Target: winged helix-turn-helix transcriptional regulator, from bacteria

Target sequence: MKETARVFRALADPTRRQILQELKRGELAAGAITARFDISAPAISRHLAILKAADLVSERRDGNRIYYRLEADRLAAHVGDFLSQVCPTQFRQRRRTGRRTAS

Starting minibinder sequence: SLDGFSRRQQPKIYRYAIKFLVMVMLGGATEAAVRKLARGLTKDEKEAAAEILEDIAPILEDEQMRSTLMNVVSVLRQ

Predicted structure:
């Protein structure tokens, strides 16, 4: 299964998209995220786990608190890889070392 | 088609297409936000970005994302 499919599934949920919008302003503790949404803390925790598994957020521990940060560069890289797969003639494909059209 | 664009413009058009698609995926692709981002593009570059986004719209499985993406395309063509 491709990593791109996991990213699209993670972003199919409107709540998860809104969580990422909040994280665009800076990292937030899990409690601060929960406070911004009218849903339960376990539901927020499940959303964050899905986003983390899709490589769209990372967590950082500071004592008893867990902070979440949007990995905007990773999201852009996943989107760029997707575009290179669907539009190859106008967008040179970024590949692992050892695979080139000429080599 | 990017055939008529310079070596500098082609990567620019792709960078903007990525930015618009990320905006759609994150749920922040309002008309105002799209117009603000599009200020960095000429009319021809907007059309090229719109063509890229339009080509990928059928591949998206999420109906809401497809609809929002086509709204972005419409704004870019205004």
């Amino acid at each position: 299964m491709k990593e791109t499919a996991r990213v699209f599934r993670a972003l199919a949920d409107p709540t998860r998209r809104q969580i990422l919008q909040e994280l665009k302003r800076g990292e937030l503790a899990a409690g601060a995220i929960t406070a911004r949404f009218d849903i339960s803390a376990p539901a927020i925790s499940r959303h964050l786990a899905i986003l983390k598994a899709a490589d769209l957020v990372s967590e950082r521990r500071d004592g008893n608190r867990i902070y979440y940060r949007l990995e905007a560069d990773r999201l852009a890289a996943h989107v760029g890889d997707f575009l290179s797969q669907v539009c190859p003639t106008q967008f040179r494909q970024r590949r692992r070392t050892g695979r080139r059209t000429a080599s | 088609s990017l055939d008529g664009f310079s070596r500098r413009q082609q990567p620019k058009i792709y960078r903007y297409a990525i930015k618009f698609l990320v905006m759609v995926m994150l749920g922040g692709a309002t008309e105002a936000a799209v117009r603000k981002l599009a200020r960095g593009l000429t009319k021809d570059e907007k059309e090229a970005a719109a063509e890229i986004l339009e080509d990928i719209a059928p591949i998206l499985e999420d109906e809401q994302m497809r609809s929002t993406l086509m709204n972005v395309v419409s704004v870019l063509r205004q």

All structures and binding outcomes described here were computed, not measured.

## Candidate 1: Y14→I + G28→Y

Binder Y14, in helix 1, had no steady contact with the target, and the loop residue G28 only grazed target Q21. With both replaced, the design was less likely to bind, by the model, than the starting one. It could not be placed reliably on the target, and the effects of the two replacements could not be separated.

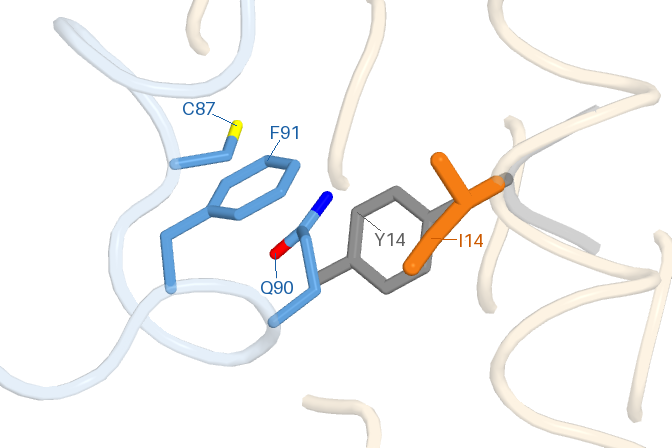
Y14→I near target C87, Q90 and F91, with the old side chain in gray, the new one in orange and target residues in blue. Here and below, any dashes link polar atoms that lie close in one sampled model; a bond that most other predictions lack is treated as absent in the text.

## Candidate 2: V22→M

V22, in the binder's first helix, rested against target L75 and V79. Methionine left predicted affinity about the same, so valine stayed. The new contacts were uncertain, but a flexible, nonpolar side chain may have been an acceptable substitute beside these two hydrophobic residues.

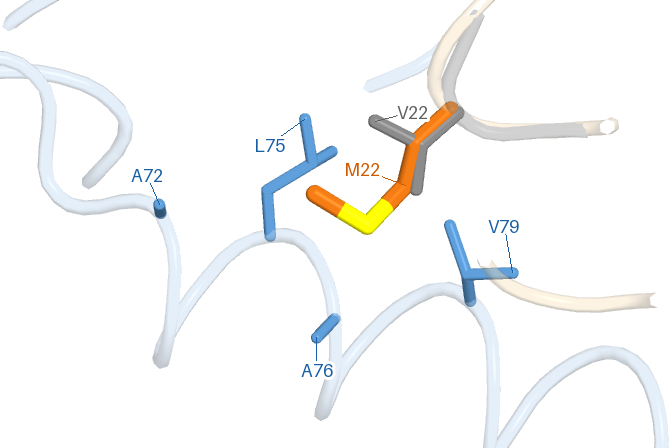
V22→M with target A72, L75, A76 and V79.

## Candidate 3: L26→D

Binder L26, in helix 1, lay against target L20 and L75 and made a backbone hydrogen bond to target Q21. Predicted affinity decreased with aspartate. No dependable binding arrangement emerged. A backbone bond does not require a particular side chain, so the likelier cost was trading leucine's hydrophobic contact for a charge that prefers water.

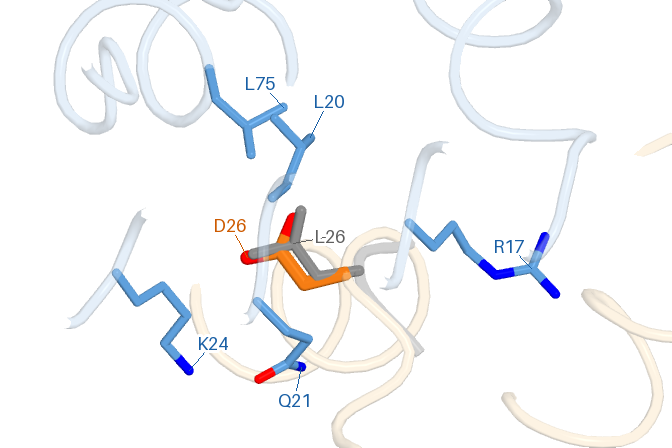
L26→D, overlaid on the earlier design's pose, with target L20, Q21 and L75.

## Candidate 4: I18→K

From helix 1, binder I18 touched A76, V79, G80 and L83 along a target helix. The lysine candidate was about as likely to bind, by the model, and was not kept. Its placement was unresolved. Lysine's long carbon chain might have supplied some nonpolar contact while its charged tip reached water.

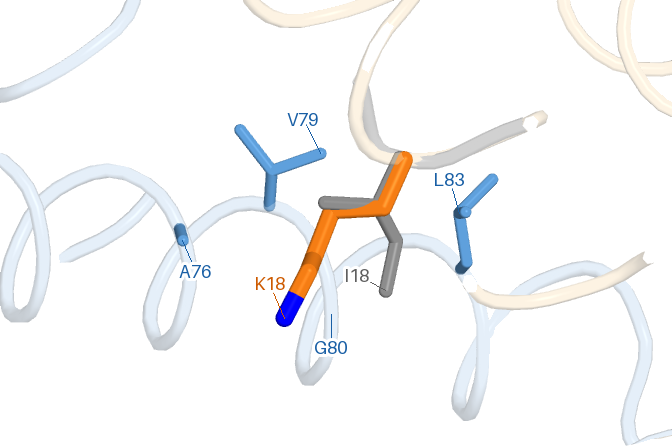
I18→K, overlaid on the earlier design's pose, with target A76, V79, G80 and L83.

## Candidate 5: G27→Y + I56→Y

The binder's loop residue G27 brushed target R17 and Q21, while I56, in helix 3, sat against target F82, L83 and V86. Together, the two tyrosines decreased predicted affinity. The model gave no trustworthy complex. Either ring could have crowded the interface, and losing glycine could have strained the loop, but neither replacement was tested alone.

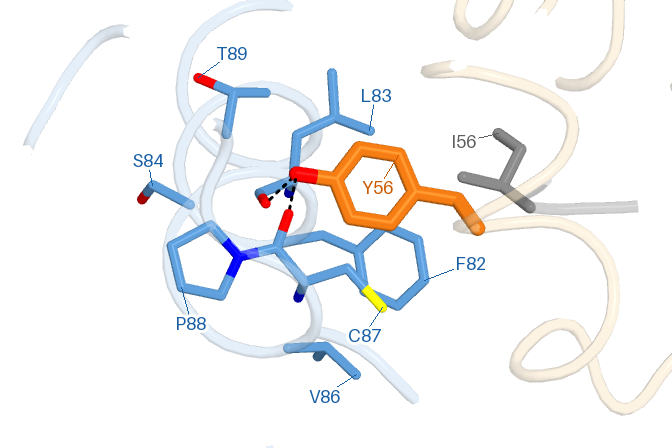
I56→Y with target F82, L83, V86 and their neighbors.

## Candidate 6: M25→K

M25, in binder helix 1, reached the hydrophobic target residues F8, L11 and V79. By the model, lysine made binding less likely. Its contacts could not be established. The two side chains are similar in length and flexibility, which suggests that the trouble was a positive charge in nonpolar surroundings.

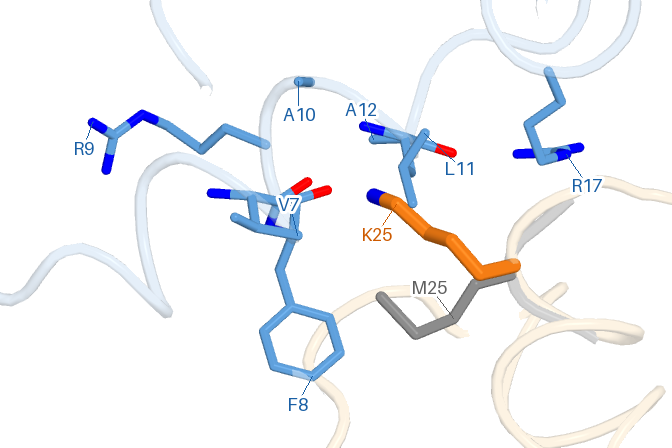
M25→K, overlaid on the earlier design's pose, with target F8, L11 and nearby residues.

## Candidate 7: D3→Y + V22→D

Binder D3, in a loop near the N-terminus, made no lasting target contact, whereas V22 met target L75 and V79. Predicted affinity decreased for the pair, and the binder's position was left in doubt. Aspartate against two hydrophobic residues was a plausible cause, although a contribution from D3→Y could not be excluded.

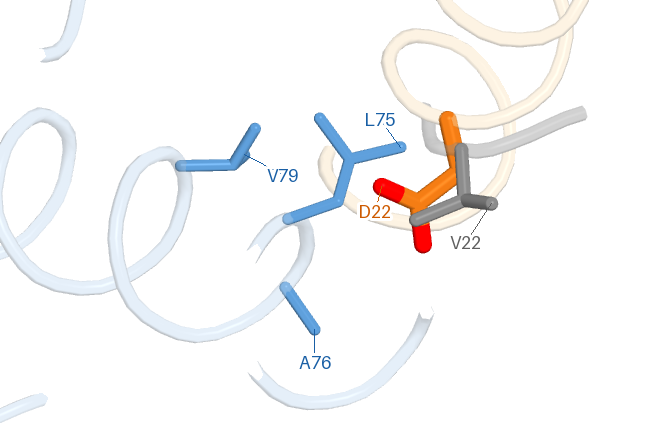
V22→D with target L75, A76 and V79.

## Candidate 8: Y14→L

Binder Y14, which had no consistent partner on the target, was now replaced alone. The leucine candidate was less likely to bind, by the model. It yielded no reliable complex, and the starting contacts did not explain the loss.

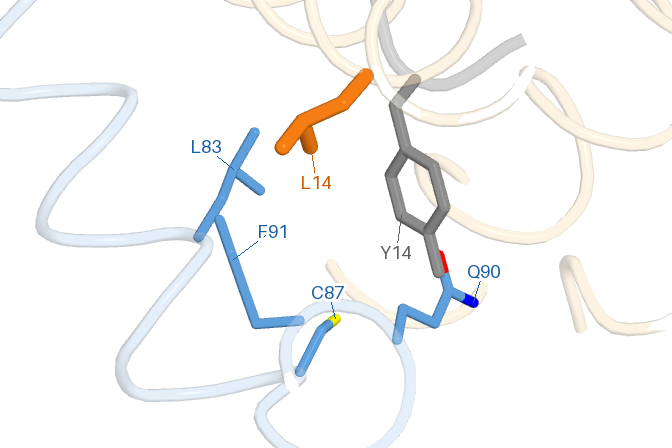
Y14→L with target L83, C87, Q90 and F91.

## Candidate 9: I18→L + G28→H

Binder I18 lay along target A76, V79, G80 and L83, and G28 lightly touched target Q21. This combination decreased predicted affinity, so the starting sequence remained the best design so far. The new contacts were unclear. Leucine's different branching or histidine's bulk in the loop may have fitted poorly, but the result did not distinguish them.

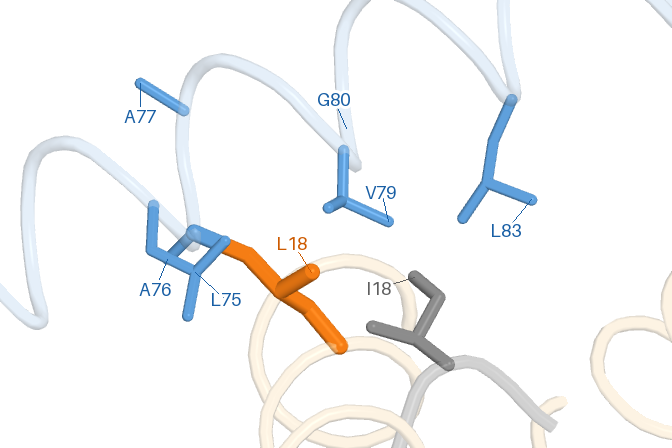
I18→L with target A76, V79, G80, L83 and their neighbors.

## Candidate 10: G28→E

Having no side chain, binder G28 offered only a glancing contact with target Q21. Predicted affinity increased with glutamate, and this candidate became the best design so far. E28 lay against target K24 and formed a salt bridge with it, and the binder shifted on the target. The gain probably came from pairing opposite charges beside the hydrophobic surface, though the shift may also have contributed. G28→E was carried forward.

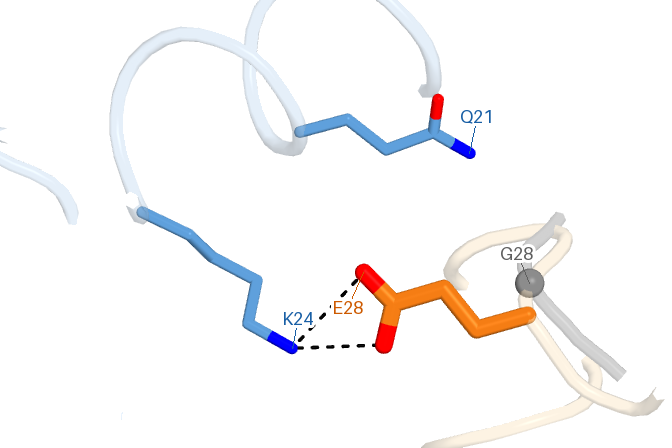
G28→E with target Q21 and K24.

## Candidate 11: V22→R

In the design carrying E28, binder V22 still sat against target L75 and V79. Arginine made it far less likely to bind, by the model, and no credible complex was found. Methionine had been tolerated here, while the candidate containing aspartate had lost ground, so the site appeared to accept some extra length more readily than a charge.

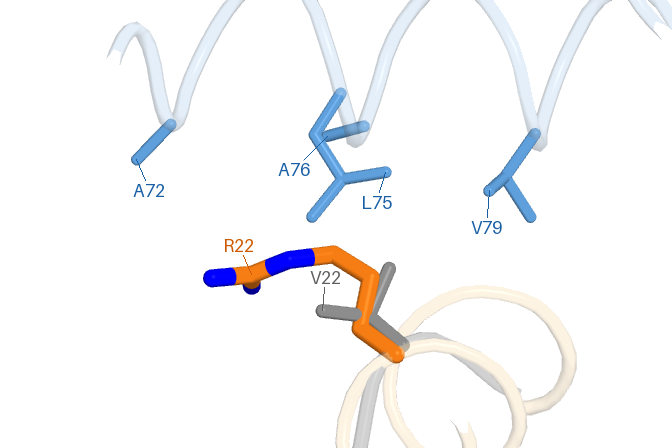
V22→R, overlaid on the earlier design's pose, with target A72, L75, A76 and V79.

## Candidate 12: I56→L

Binder I56 now contacted target F82 and L83 from helix 3. Replacing it with leucine decreased predicted affinity. The resulting contacts were uncertain. Because the two residues match in size and are both nonpolar, the position of the branch may have mattered, with leucine's forked end fitting awkwardly.

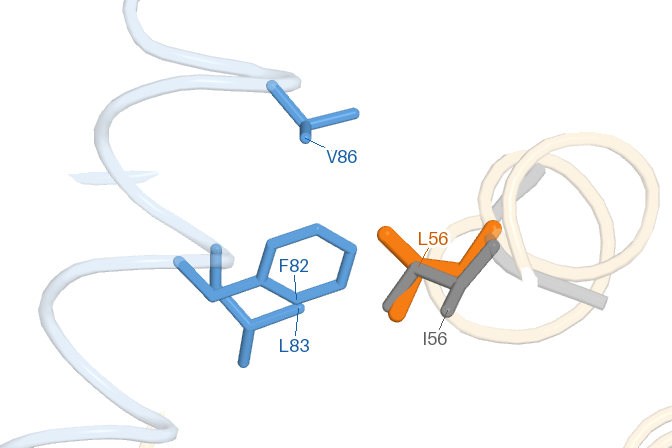
I56→L with target F82, L83 and V86.

## Candidate 13: P11→E

P11, in binder helix 1, had no persistent contact with the target. With glutamate there, binding was less likely, by the model. The candidate had no well-defined placement, and no lost contact accounted for the result. Proline restricts the backbone, so an indirect effect on the helix was possible.

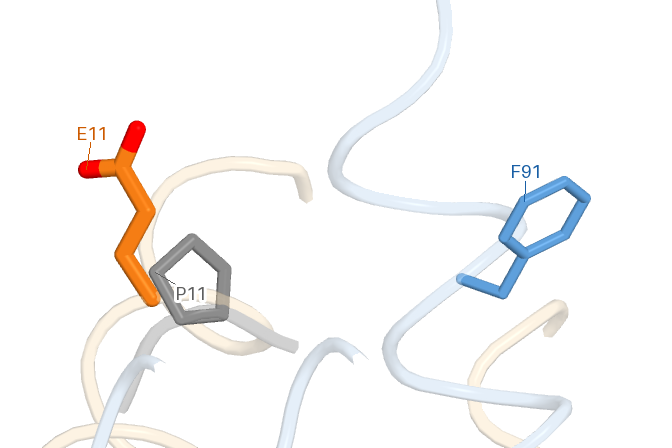
P11→E with target F91.

## Candidate 14: Q64→V

Binder Q64, in helix 4, just reached target R17. Predicted affinity was essentially unchanged with valine, and glutamine was retained. The binder shifted, and V64 made no steady target contact. The light touch on R17 had apparently contributed little.

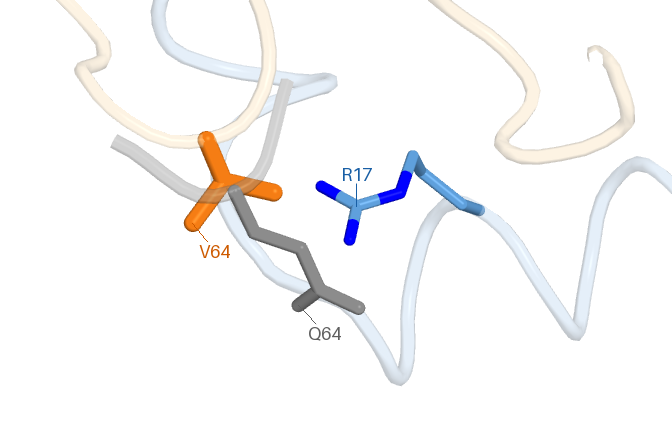
Q64→V with target R17.

## Candidate 15: S1→D

S1, at the binder's N-terminus, did not engage the target in any sustained way. Aspartate brought a decrease in predicted affinity. The model could not position this candidate with confidence, and the contacts offered no explanation.

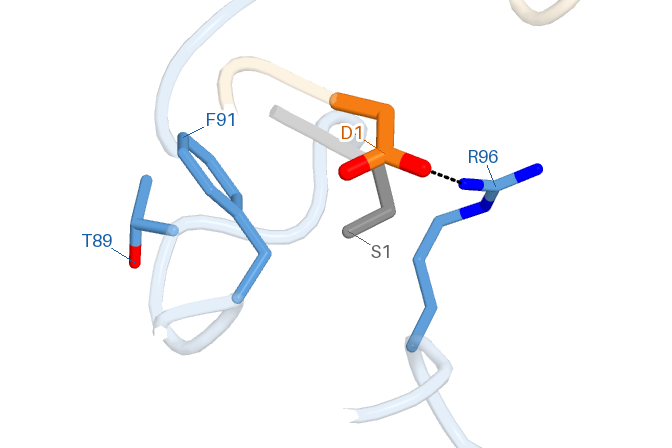
S1→D with target T89, F91 and R96.

## Candidate 16: Y14→V

In the best design so far, binder Y14 had come to rest against target L83. The model rated the valine candidate less likely to bind and left its contacts unresolved. Valine may have been too short to reach L83, but leucine had also fared worse before that contact appeared. A broader inference was that tyrosine's ring or hydroxyl supplied something that aliphatic side chains lacked.

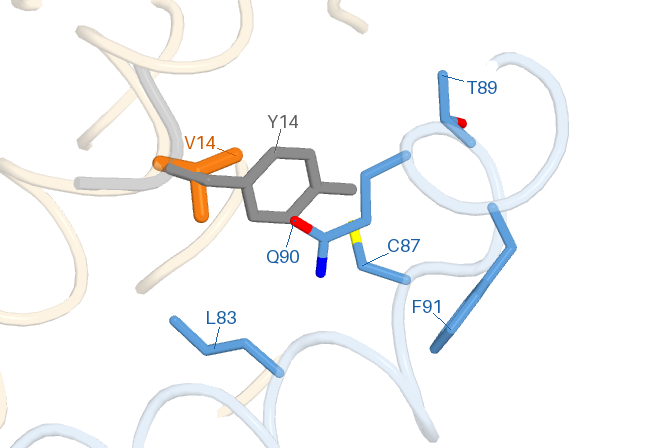
Y14→V with target L83, C87, Q90 and F91.

## Candidate 17: L21→W

Binder L21, in helix 1, nestled among target V79, F82 and L83. Predicted affinity decreased sharply with tryptophan. No reliable structure of the complex resulted. Tryptophan is also hydrophobic, so the likely problem was size, with its rigid double ring needing more room than this site allowed.

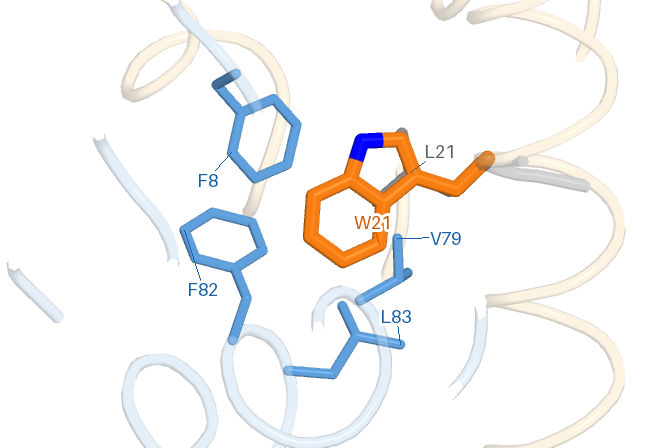
L21→W, overlaid on the earlier design's pose, with target F8, V79, F82 and L83.

## Candidate 18: I59→R

I59, in binder helix 3, leaned on target F82 and V86. With arginine, the design was far more likely to bind, by the model, and it became the best design so far, carrying both E28 and R59.

R59 touched the same two target residues and showed no new salt bridge, so the contacts did not explain the large gain. One possibility was that arginine's carbon chain preserved the packing while its charged end suited a partly exposed position.

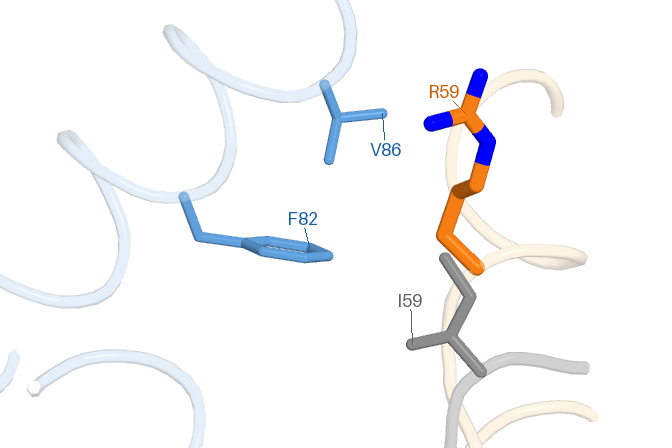
I59→R with target F82 and V86.

## Candidate 19: D55→K + I56→G

In binder helix 3, D55 formed a hydrogen bond with target Q90, and I56 lay against target F82, L83 and V86. Predicted affinity increased, and both replacements were kept.

K55 rested on target C87 instead of bonding to Q90, while G56 only skimmed F82 and V86. Elsewhere, binder Y14 gained contact with target G80 and a hydrogen bond to its backbone, binder L21 picked up target L83, and binder M25 lost target V79. Removing the side chain at 56 may have let helix 1 settle differently, which tyrosine or leucine there would not have allowed. Neither replacement was tested alone, however, so the gain belonged to the pair.

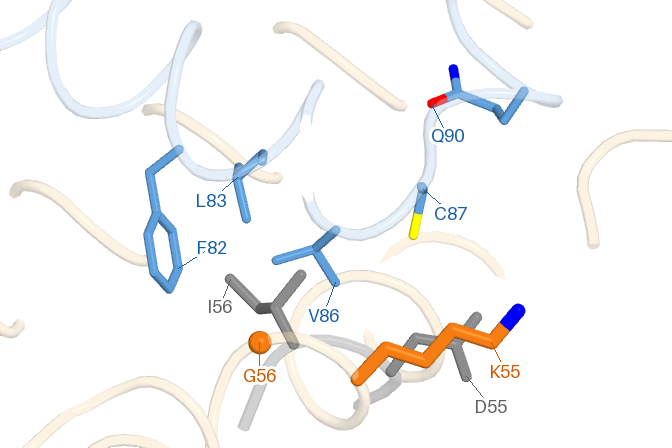
D55→K + I56→G with target F82, L83, V86, C87 and Q90.

## The best design

Candidate 19 was the best overall, carrying G28→E + D55→K + I56→G + I59→R. By the model, it was far more likely to bind than the starting design, and its interface was predicted with confidence.

Final sequence: SLDGFSRRQQPKIYRYAIKFLVMVMLGEATEAAVRKLARGLTKDEKEAAAEILEKGAPRLEDEQMRSTLMNVVSVLRQ

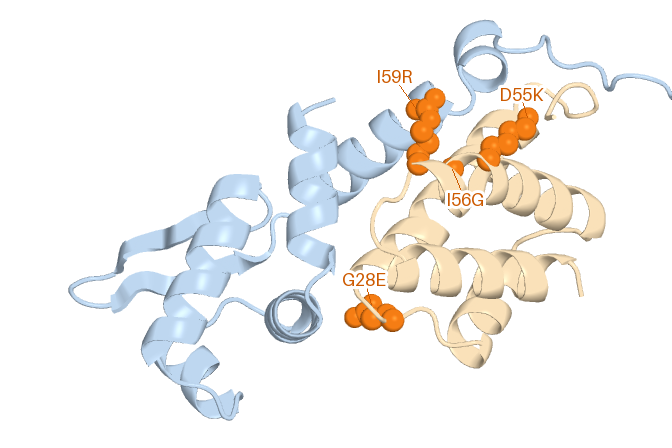
The whole final complex, with the target in pale blue, the binder in pale orange and side chains that differ from the start as orange spheres.

## What the predictions favored

The predictions favored a largely nonpolar face on binder helix 1. I18, L21 and V22 covered the target helix from L75 to L83, M25 reached target F8, L11 and L75, and L26 met target L20 and L75. Medium-sized hydrophobic side chains suited this face, although position 18 tolerated lysine. Tyrosine was preferred at 14, where it ended up against target G80, L83 and F91 and hydrogen-bonded to the G80 backbone. Binder I52, L60, D62 and M65 also made contact but were never varied.

Around that face, charged side chains were favored at particular sites: glutamate at binder position 28, paired with target K24, and arginine at 59, over target F82 and V86. Lysine at 55 and glycine at 56 were favored as a pair.

The binder replacements to avoid, according to the predictions, were above all arginine at 22 and tryptophan at 21, followed by lysine at 25, aspartate at 26, aliphatic residues at 14 and leucine at 56. Acidic residues at 1 and 11 were also disfavored, even though the residues they replaced had no steady contact with the target.